Mutating a minibinder against a dehydratase small subunit

The target was the 3-isopropylmalate/(R)-2-methylmalate dehydratase small subunit from Pseudomonadota.

Target sequence: MPDGIPDTFIWALRGRCYKLGDDVPHPDGVIPAHFVTAREMDPQVLVPHLFEATDPGFSSRCQPGDLIVTGRNFGTGPKGNGYIAMHALGLGLLCESMSVQAYRAAICTGLRVLSPCPGITALCETGEDIAIDFLTGVFTNHTRGTTATFAPVPAALRELIAQGGNAGWLEHWWRQRSATTTDNTGAALAT

Starting binder sequence: SSNLTPEEREERAKKIVEKILKPRLFSNDEVADIAGEDNQDIYNVWRKSSKILDDYLEKDYLQ

Structure prediction before any mutation:
């Protein structure tokens, strides 16, 4: 990938806080367990069911730029189907902590995520107007007029997130390869 | 595979990419199996993205 990070990629989010507690399990706590068992990965199927058990209809009310704020050990259990839905909705994720497995799954989807964010659950409540710059780690609660700073997205992972995780990385490579192959061969015009 | 026209090879590669991208969450082993020996460039691109993350997690996150 020649540039690494697209010019249109947005590192700063501002939106409504949706706050969750500690030890939220990925099956049922984030996305219905039957989608996890079935390995359902289609964002259009998953999106309507994001946080269905804790807040039915969440996905119809949220807006791009909204931020999920969680306590410790977010997303326990297998898989990461719910991160696909969060990414598709344009959400960001800020956790007190995540296991390595949960963090890996979130990053693999291209989700903008910060973990650990020590003390973040004391800084906001559901419904408040909050902002985060994932490159600087600067958190702002506009409802309270307060700021804090967390460790930013690691430099090593920025290109992967910006490209959209594993799938986005492959998709960008495929588009560039297809354009180059068409140019090099002089083959049939693309329609 | 070696008997395929360039157009036939390209169509097979396209179907492989579409299969990997539709569910969007495969392991490296699953992508390797889907790509097969004739499409190692697809597997290698996928694996490189995983390696970036796994190297960070092993070196910095777990340390």

All structures and binding effects described here were predicted by computer, and none was measured in an experiment.

The first candidate added p.Glu10Asp and p.Ser50Asn to the starting binder, the initial baseline, and ranked about the same. The shorter Asp10 kept the salt bridge to target Arg177, while Asn50 hydrogen-bonded to target Asn166, which serine had only grazed. Neither mutation was kept.

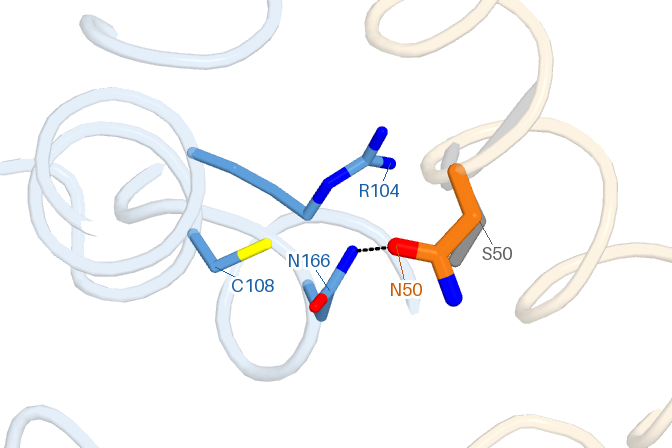
Binder mutation p.Ser50Asn, with the old side chain in gray, the new one in orange, and target Arg104, Cys108 and Asn166 in blue. Throughout, dashed lines are the polar contacts of just the one model drawn; the text goes by what most predictions agree on, which may be fewer bonds.

With p.Leu21His and p.Leu53Ser, predicted binding was weaker. Binder Leu21 had rested against target Ala167, Leu170 and Glu171, and binder Leu53 against target Arg104, Ile107 and Leu157. Polar replacements probably suited these largely nonpolar contacts less well, but the complex could not be modelled reliably. The baseline stood.

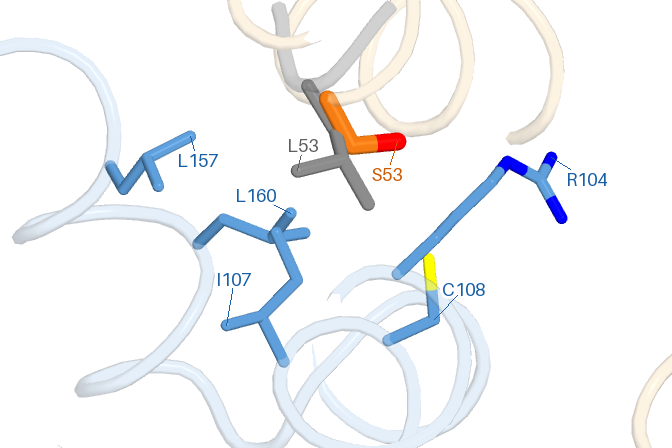
Binder mutation p.Leu53Ser beside target Arg104, Ile107 and Leu157.

The mutation p.Glu30Asp left predicted affinity essentially unchanged. In the binder's second helix, either acid formed a salt bridge with Arg39 in a target loop, so side-chain length seemed to matter little. Glu30 stayed.

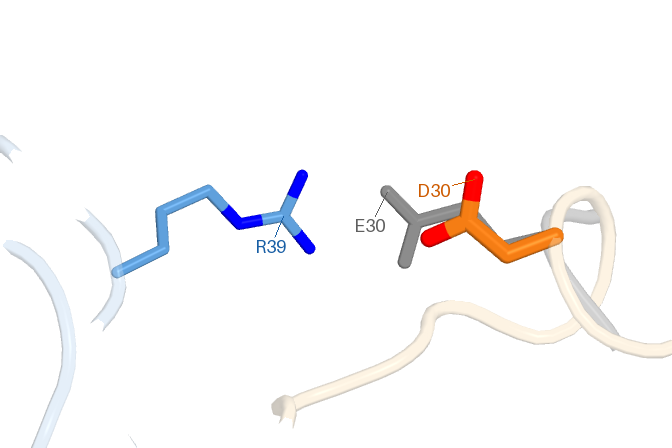
Binder mutation p.Glu30Asp with target Arg39.

On its own, p.Leu53Ser ranked worse and was rejected. Again the binder's placement was uncertain, though serine was probably too small and polar to cover target Ile107 and Leu157 from the third helix. Since this mutation alone sufficed for a loss, the effect of histidine at binder position 21 remained unknown.

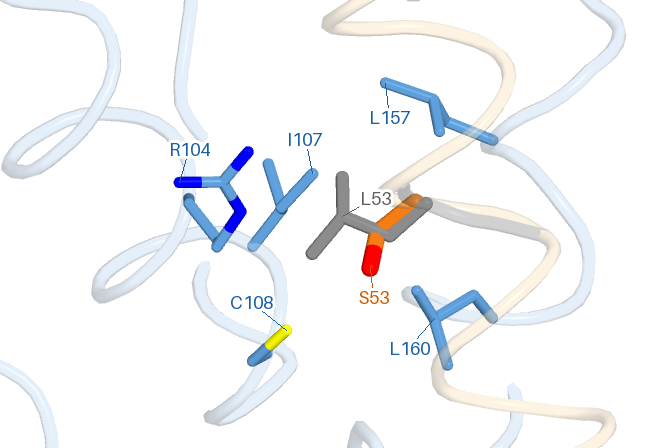
Target Arg104, Ile107, Cys108, Leu157 and Leu160 around binder mutation p.Leu53Ser.

Next came p.Leu21Val, and predicted affinity increased. Valine, in the binder's first helix, kept leucine's contacts with target Ala167, Leu170 and Glu171. Nearby, binder Val17 now reached target Leu170, and binder Leu25 reached target Asn81. The smaller hydrophobic side chain may have let its neighbours settle closer. This candidate became the baseline.

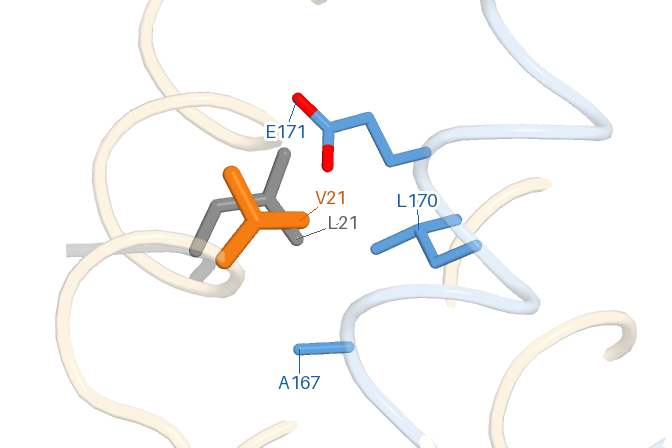
Binder mutation p.Leu21Val beside target Ala167, Leu170 and Glu171.

The candidate carrying p.Leu57Phe was predicted to bind worse. Both side chains lay against target Val100, Tyr103 and Arg104, but with phenylalanine, binder Leu53 shifted from target Leu157 to Leu160, and binder Leu25 lost target Asn81. The bulkier ring may have disturbed the seating of the third helix, and Leu57 was retained.

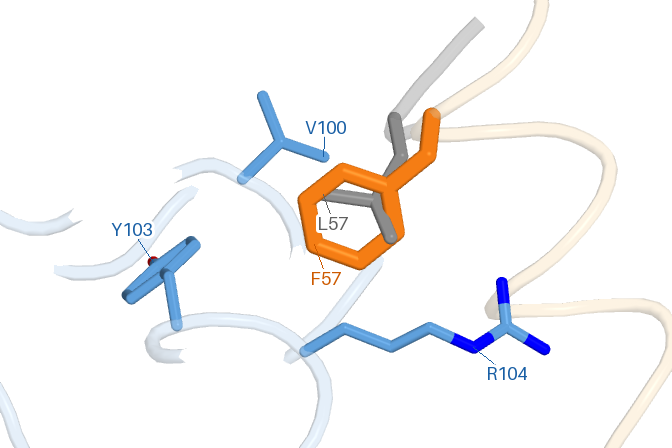
Binder mutation p.Leu57Phe with target Val100, Tyr103 and Arg104.

Pairing p.Glu7Asp with p.Leu62Asn made little difference to the ranking. Neither acid at binder position 7 had a lasting contact with the target. Near the binder's C terminus, asparagine only brushed target Val100, where leucine had packed, suggesting that this contact was dispensable. The pair was set aside.

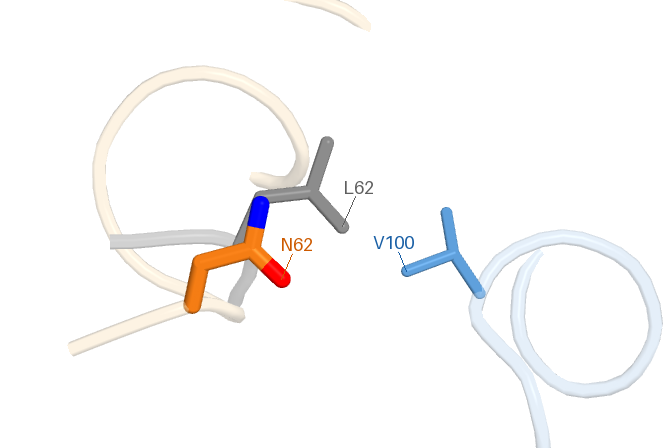
Binder mutation p.Leu62Asn near target Val100.

After p.Tyr56Ile, predicted affinity was far lower. Tyr56, in the binder's third helix, had leaned on target Pro154 and Leu157. No dependable arrangement emerged for the mutant, but a shorter, branched side chain plausibly could not replace the ring's reach and broad face. The baseline kept its tyrosine.

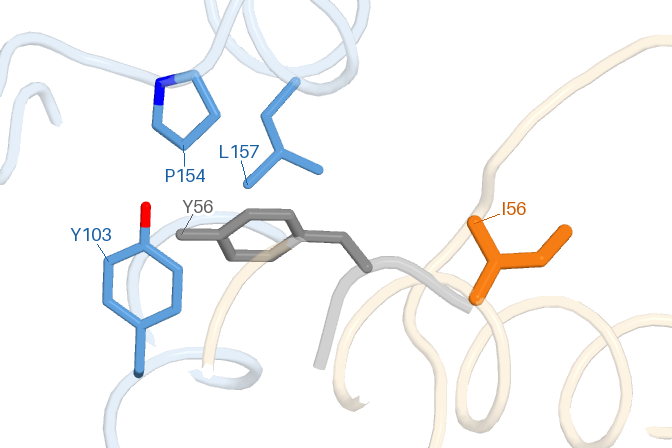
Target Tyr103, Pro154 and Leu157 around binder mutation p.Tyr56Ile.

Together, p.Pro23Glu and p.Phe26Glu ranked far better. Pro23, at the end of the binder's first helix, had rested on target Met41, which Glu23 scarcely reached. In the following loop, position 26 exchanged a faint contact with target Arg39 for one with target Cys108. Binder Arg24 gained packing against target Met41, while binder Val21 lost target Leu170 and binder Leu25 lost target Met41 and Asn81. These contacts did not explain so large a gain, and neither mutation could be credited alone. Both entered the baseline.

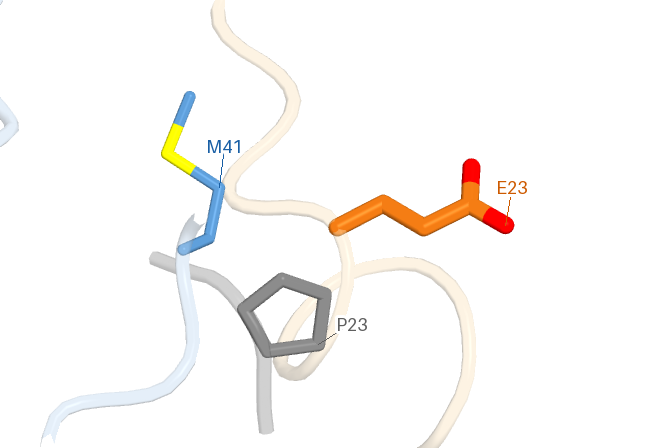
Binder mutation p.Pro23Glu beside target Met41.

When p.Lys14Val and p.Arg24Phe were combined, predicted affinity decreased. Val14 met target Trp174 as lysine had, and Phe24 kept arginine's contacts with target Met41 and Ile84 while adding Ala167. Binder Ile42 also reached target Trp174. The added packing left the decline unexplained, although the pair did remove two positive charges. Both mutations were dropped.

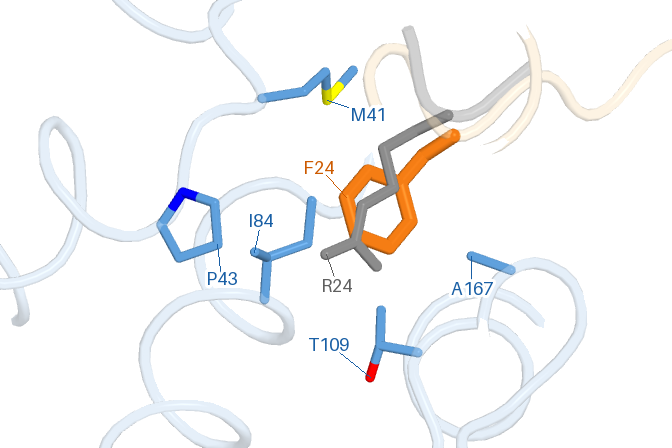
Binder mutation p.Arg24Phe with target Met41, Ile84 and Ala167.

A candidate with p.Val45Ala and p.Ser49Ala was predicted to bind about as well as the baseline. In the third helix, Ala45 lost target Leu170 but kept target Trp173 and a backbone hydrogen bond to target Trp169. Ala49 still touched that Trp169 and replaced serine's hydrogen bond to target Asn166 with packing. Small side chains seemed adequate here, but were not adopted.

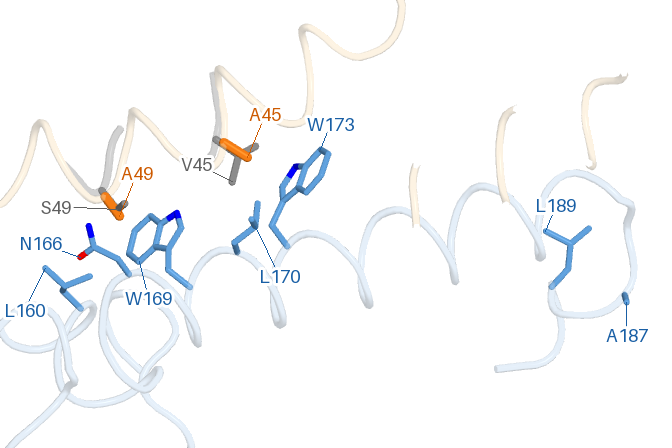
Binder mutations p.Val45Ala and p.Ser49Ala beside target Asn166, Trp169, Leu170 and Trp173.

With p.Val21Thr and p.Trp46Gln, predicted binding held roughly steady. Threonine, similar in shape to valine, kept target Ala167 and Glu171, added Leu170 and hydrogen-bonded to Glu171. Gln46 only skimmed target Asn166, on which tryptophan had rested. The effects may have been small or may have cancelled, and the baseline was unchanged.

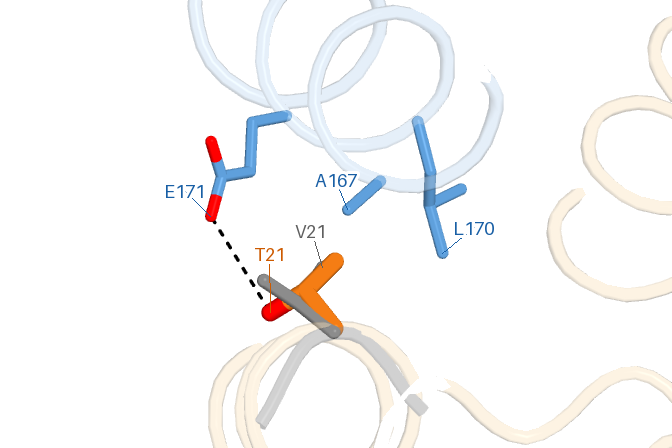
Target Ala167, Leu170 and Glu171 around binder mutation p.Val21Thr.

The single mutation p.Glu26Leu made predicted binding stronger. This loop position stayed at the margin, grazing target Arg39 instead of Cys108. However, binder Arg24 gained a hydrogen bond to the backbone of target Met41 and a contact with target Pro43, and binder Leu25 regained target Met41. Leucine probably helped indirectly, through the shape of the loop, and it was carried forward.

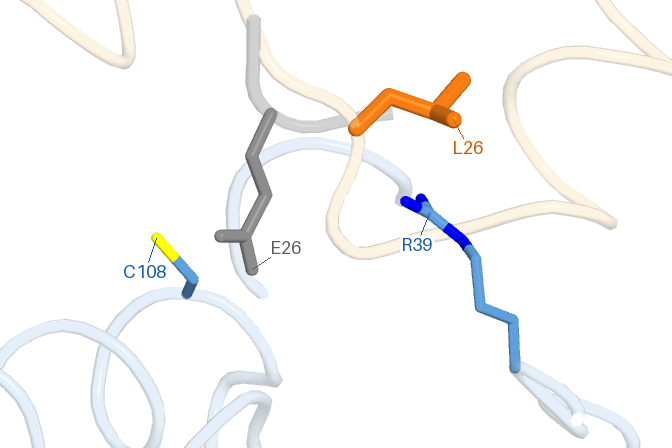
Binder mutation p.Glu26Leu with target Arg39 and Cys108.

Introducing p.Leu25Phe gave a similar ranking to the new baseline. The ring kept leucine's contacts with target Met41, Gly80 and Ile84 and extended to Ala105, Cys108 and Thr109. Meanwhile, binder Arg24 lost its newly gained contacts, and binder Glu30 lost its salt bridge to target Arg39. Gains and losses may have balanced, and Leu25 remained.

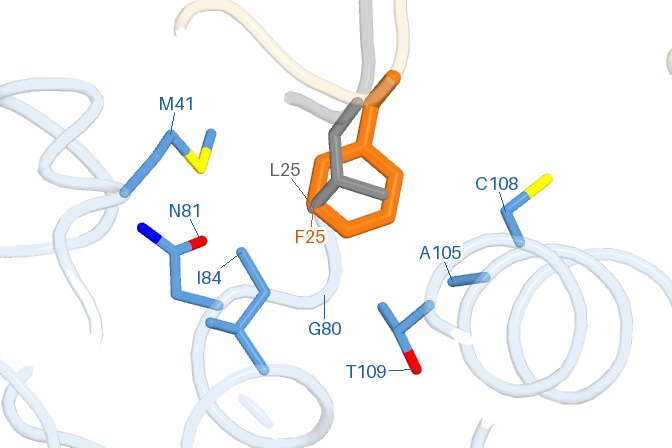
Binder mutation p.Leu25Phe among target Met41, Gly80, Ile84, Ala105, Cys108 and Thr109.

For p.Glu10Asn with p.Asp54Glu, predicted affinity hardly moved. Asn10 stayed against target Trp174 and traded the salt bridge to target Arg177 for a hydrogen bond, while Glu54 preserved the bridge to target Arg104. Target Arg39 left binder Glu30 and hydrogen-bonded to the backbone of binder residues 23 to 25. These alternative polar pairings were not taken up.

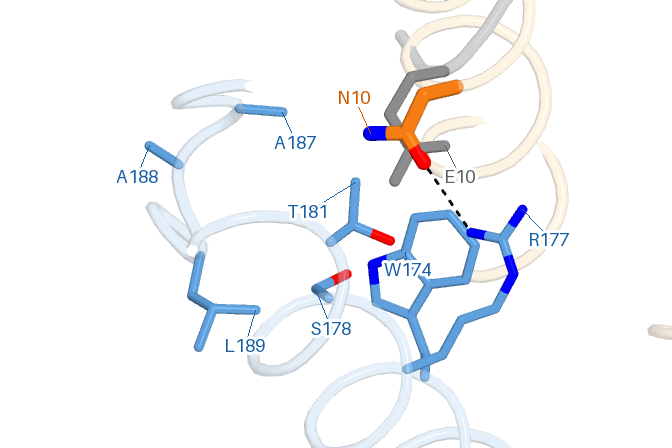
Binder mutation p.Glu10Asn near target Trp174, Arg177 and Ser178.

The charge reversal p.Asp41Arg ranked about level with the baseline. Arginine, in the third helix, still lay against target Trp173 but lost the salt bridge to target Arg177, which suggested that the bridge contributed little. Asp41 was kept.

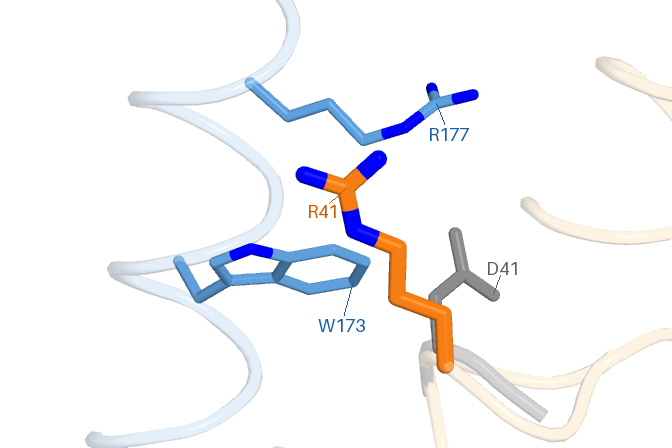
Binder mutation p.Asp41Arg beside target Trp173 and Arg177.

With p.Arg24Asn, predicted binding was much the same. Asparagine retained packing against target Met41 and Ile84 but gave up Pro43 and the hydrogen bond to Met41. Its backbone bonded to target Arg39, which lost its bridge to binder Glu30. A positive charge thus seemed unnecessary at this loop position, and the baseline stood.

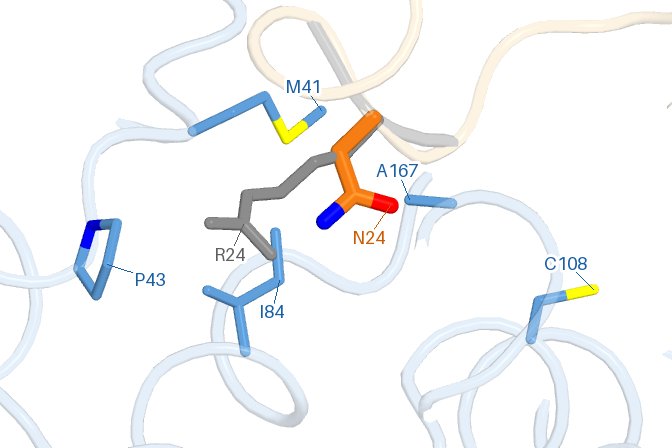
Target Met41, Pro43 and Ile84 around binder mutation p.Arg24Asn.

The best design overall carried p.Leu21Val, p.Pro23Glu and p.Phe26Leu, the last reached by way of glutamate. It ranked far better than the starting binder, and its interface was predicted with confidence.

Final binder sequence: SSNLTPEEREERAKKIVEKIVKERLLSNDEVADIAGEDNQDIYNVWRKSSKILDDYLEKDYLQ

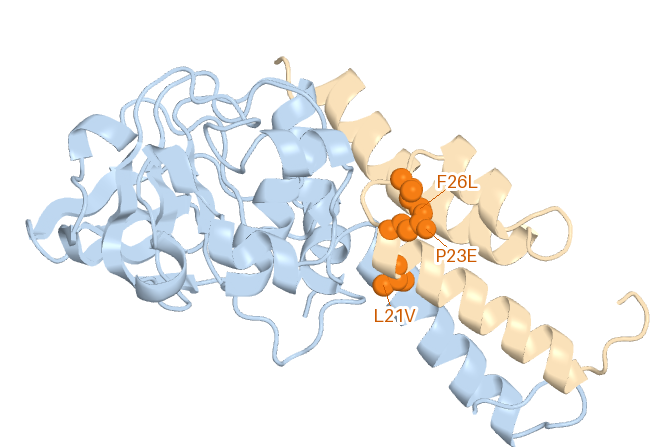
The final complex, with the target in pale blue, the binder in pale orange and the side chains that differ from the start as orange spheres.

The predictions favored a binder with well-fitted hydrophobic side chains on its third helix: leucine at 53 against target Ile107 and Leu157, tyrosine at 56 against target Pro154 and Leu157, and leucine at 57 against target Val100 and Tyr103. Serine at 53, phenylalanine at 57 and especially isoleucine at 56 were the substitutions to avoid. On the first helix, compact valine was preferred to leucine at 21, facing target Ala167 and Glu171.

Around target Met41 and Ile84, the predictions favored binder Glu23 and Leu26 flanking residues 24 and 25, which did most of the local packing. Position 24 accepted arginine or asparagine, and 25 accepted leucine or phenylalanine, whereas Phe24 combined with Val14 was disfavored. The salt-bridging binder positions 10, 30, 41 and 54 tolerated the changes tried, and extra contacts alone were no guarantee of higher predicted affinity.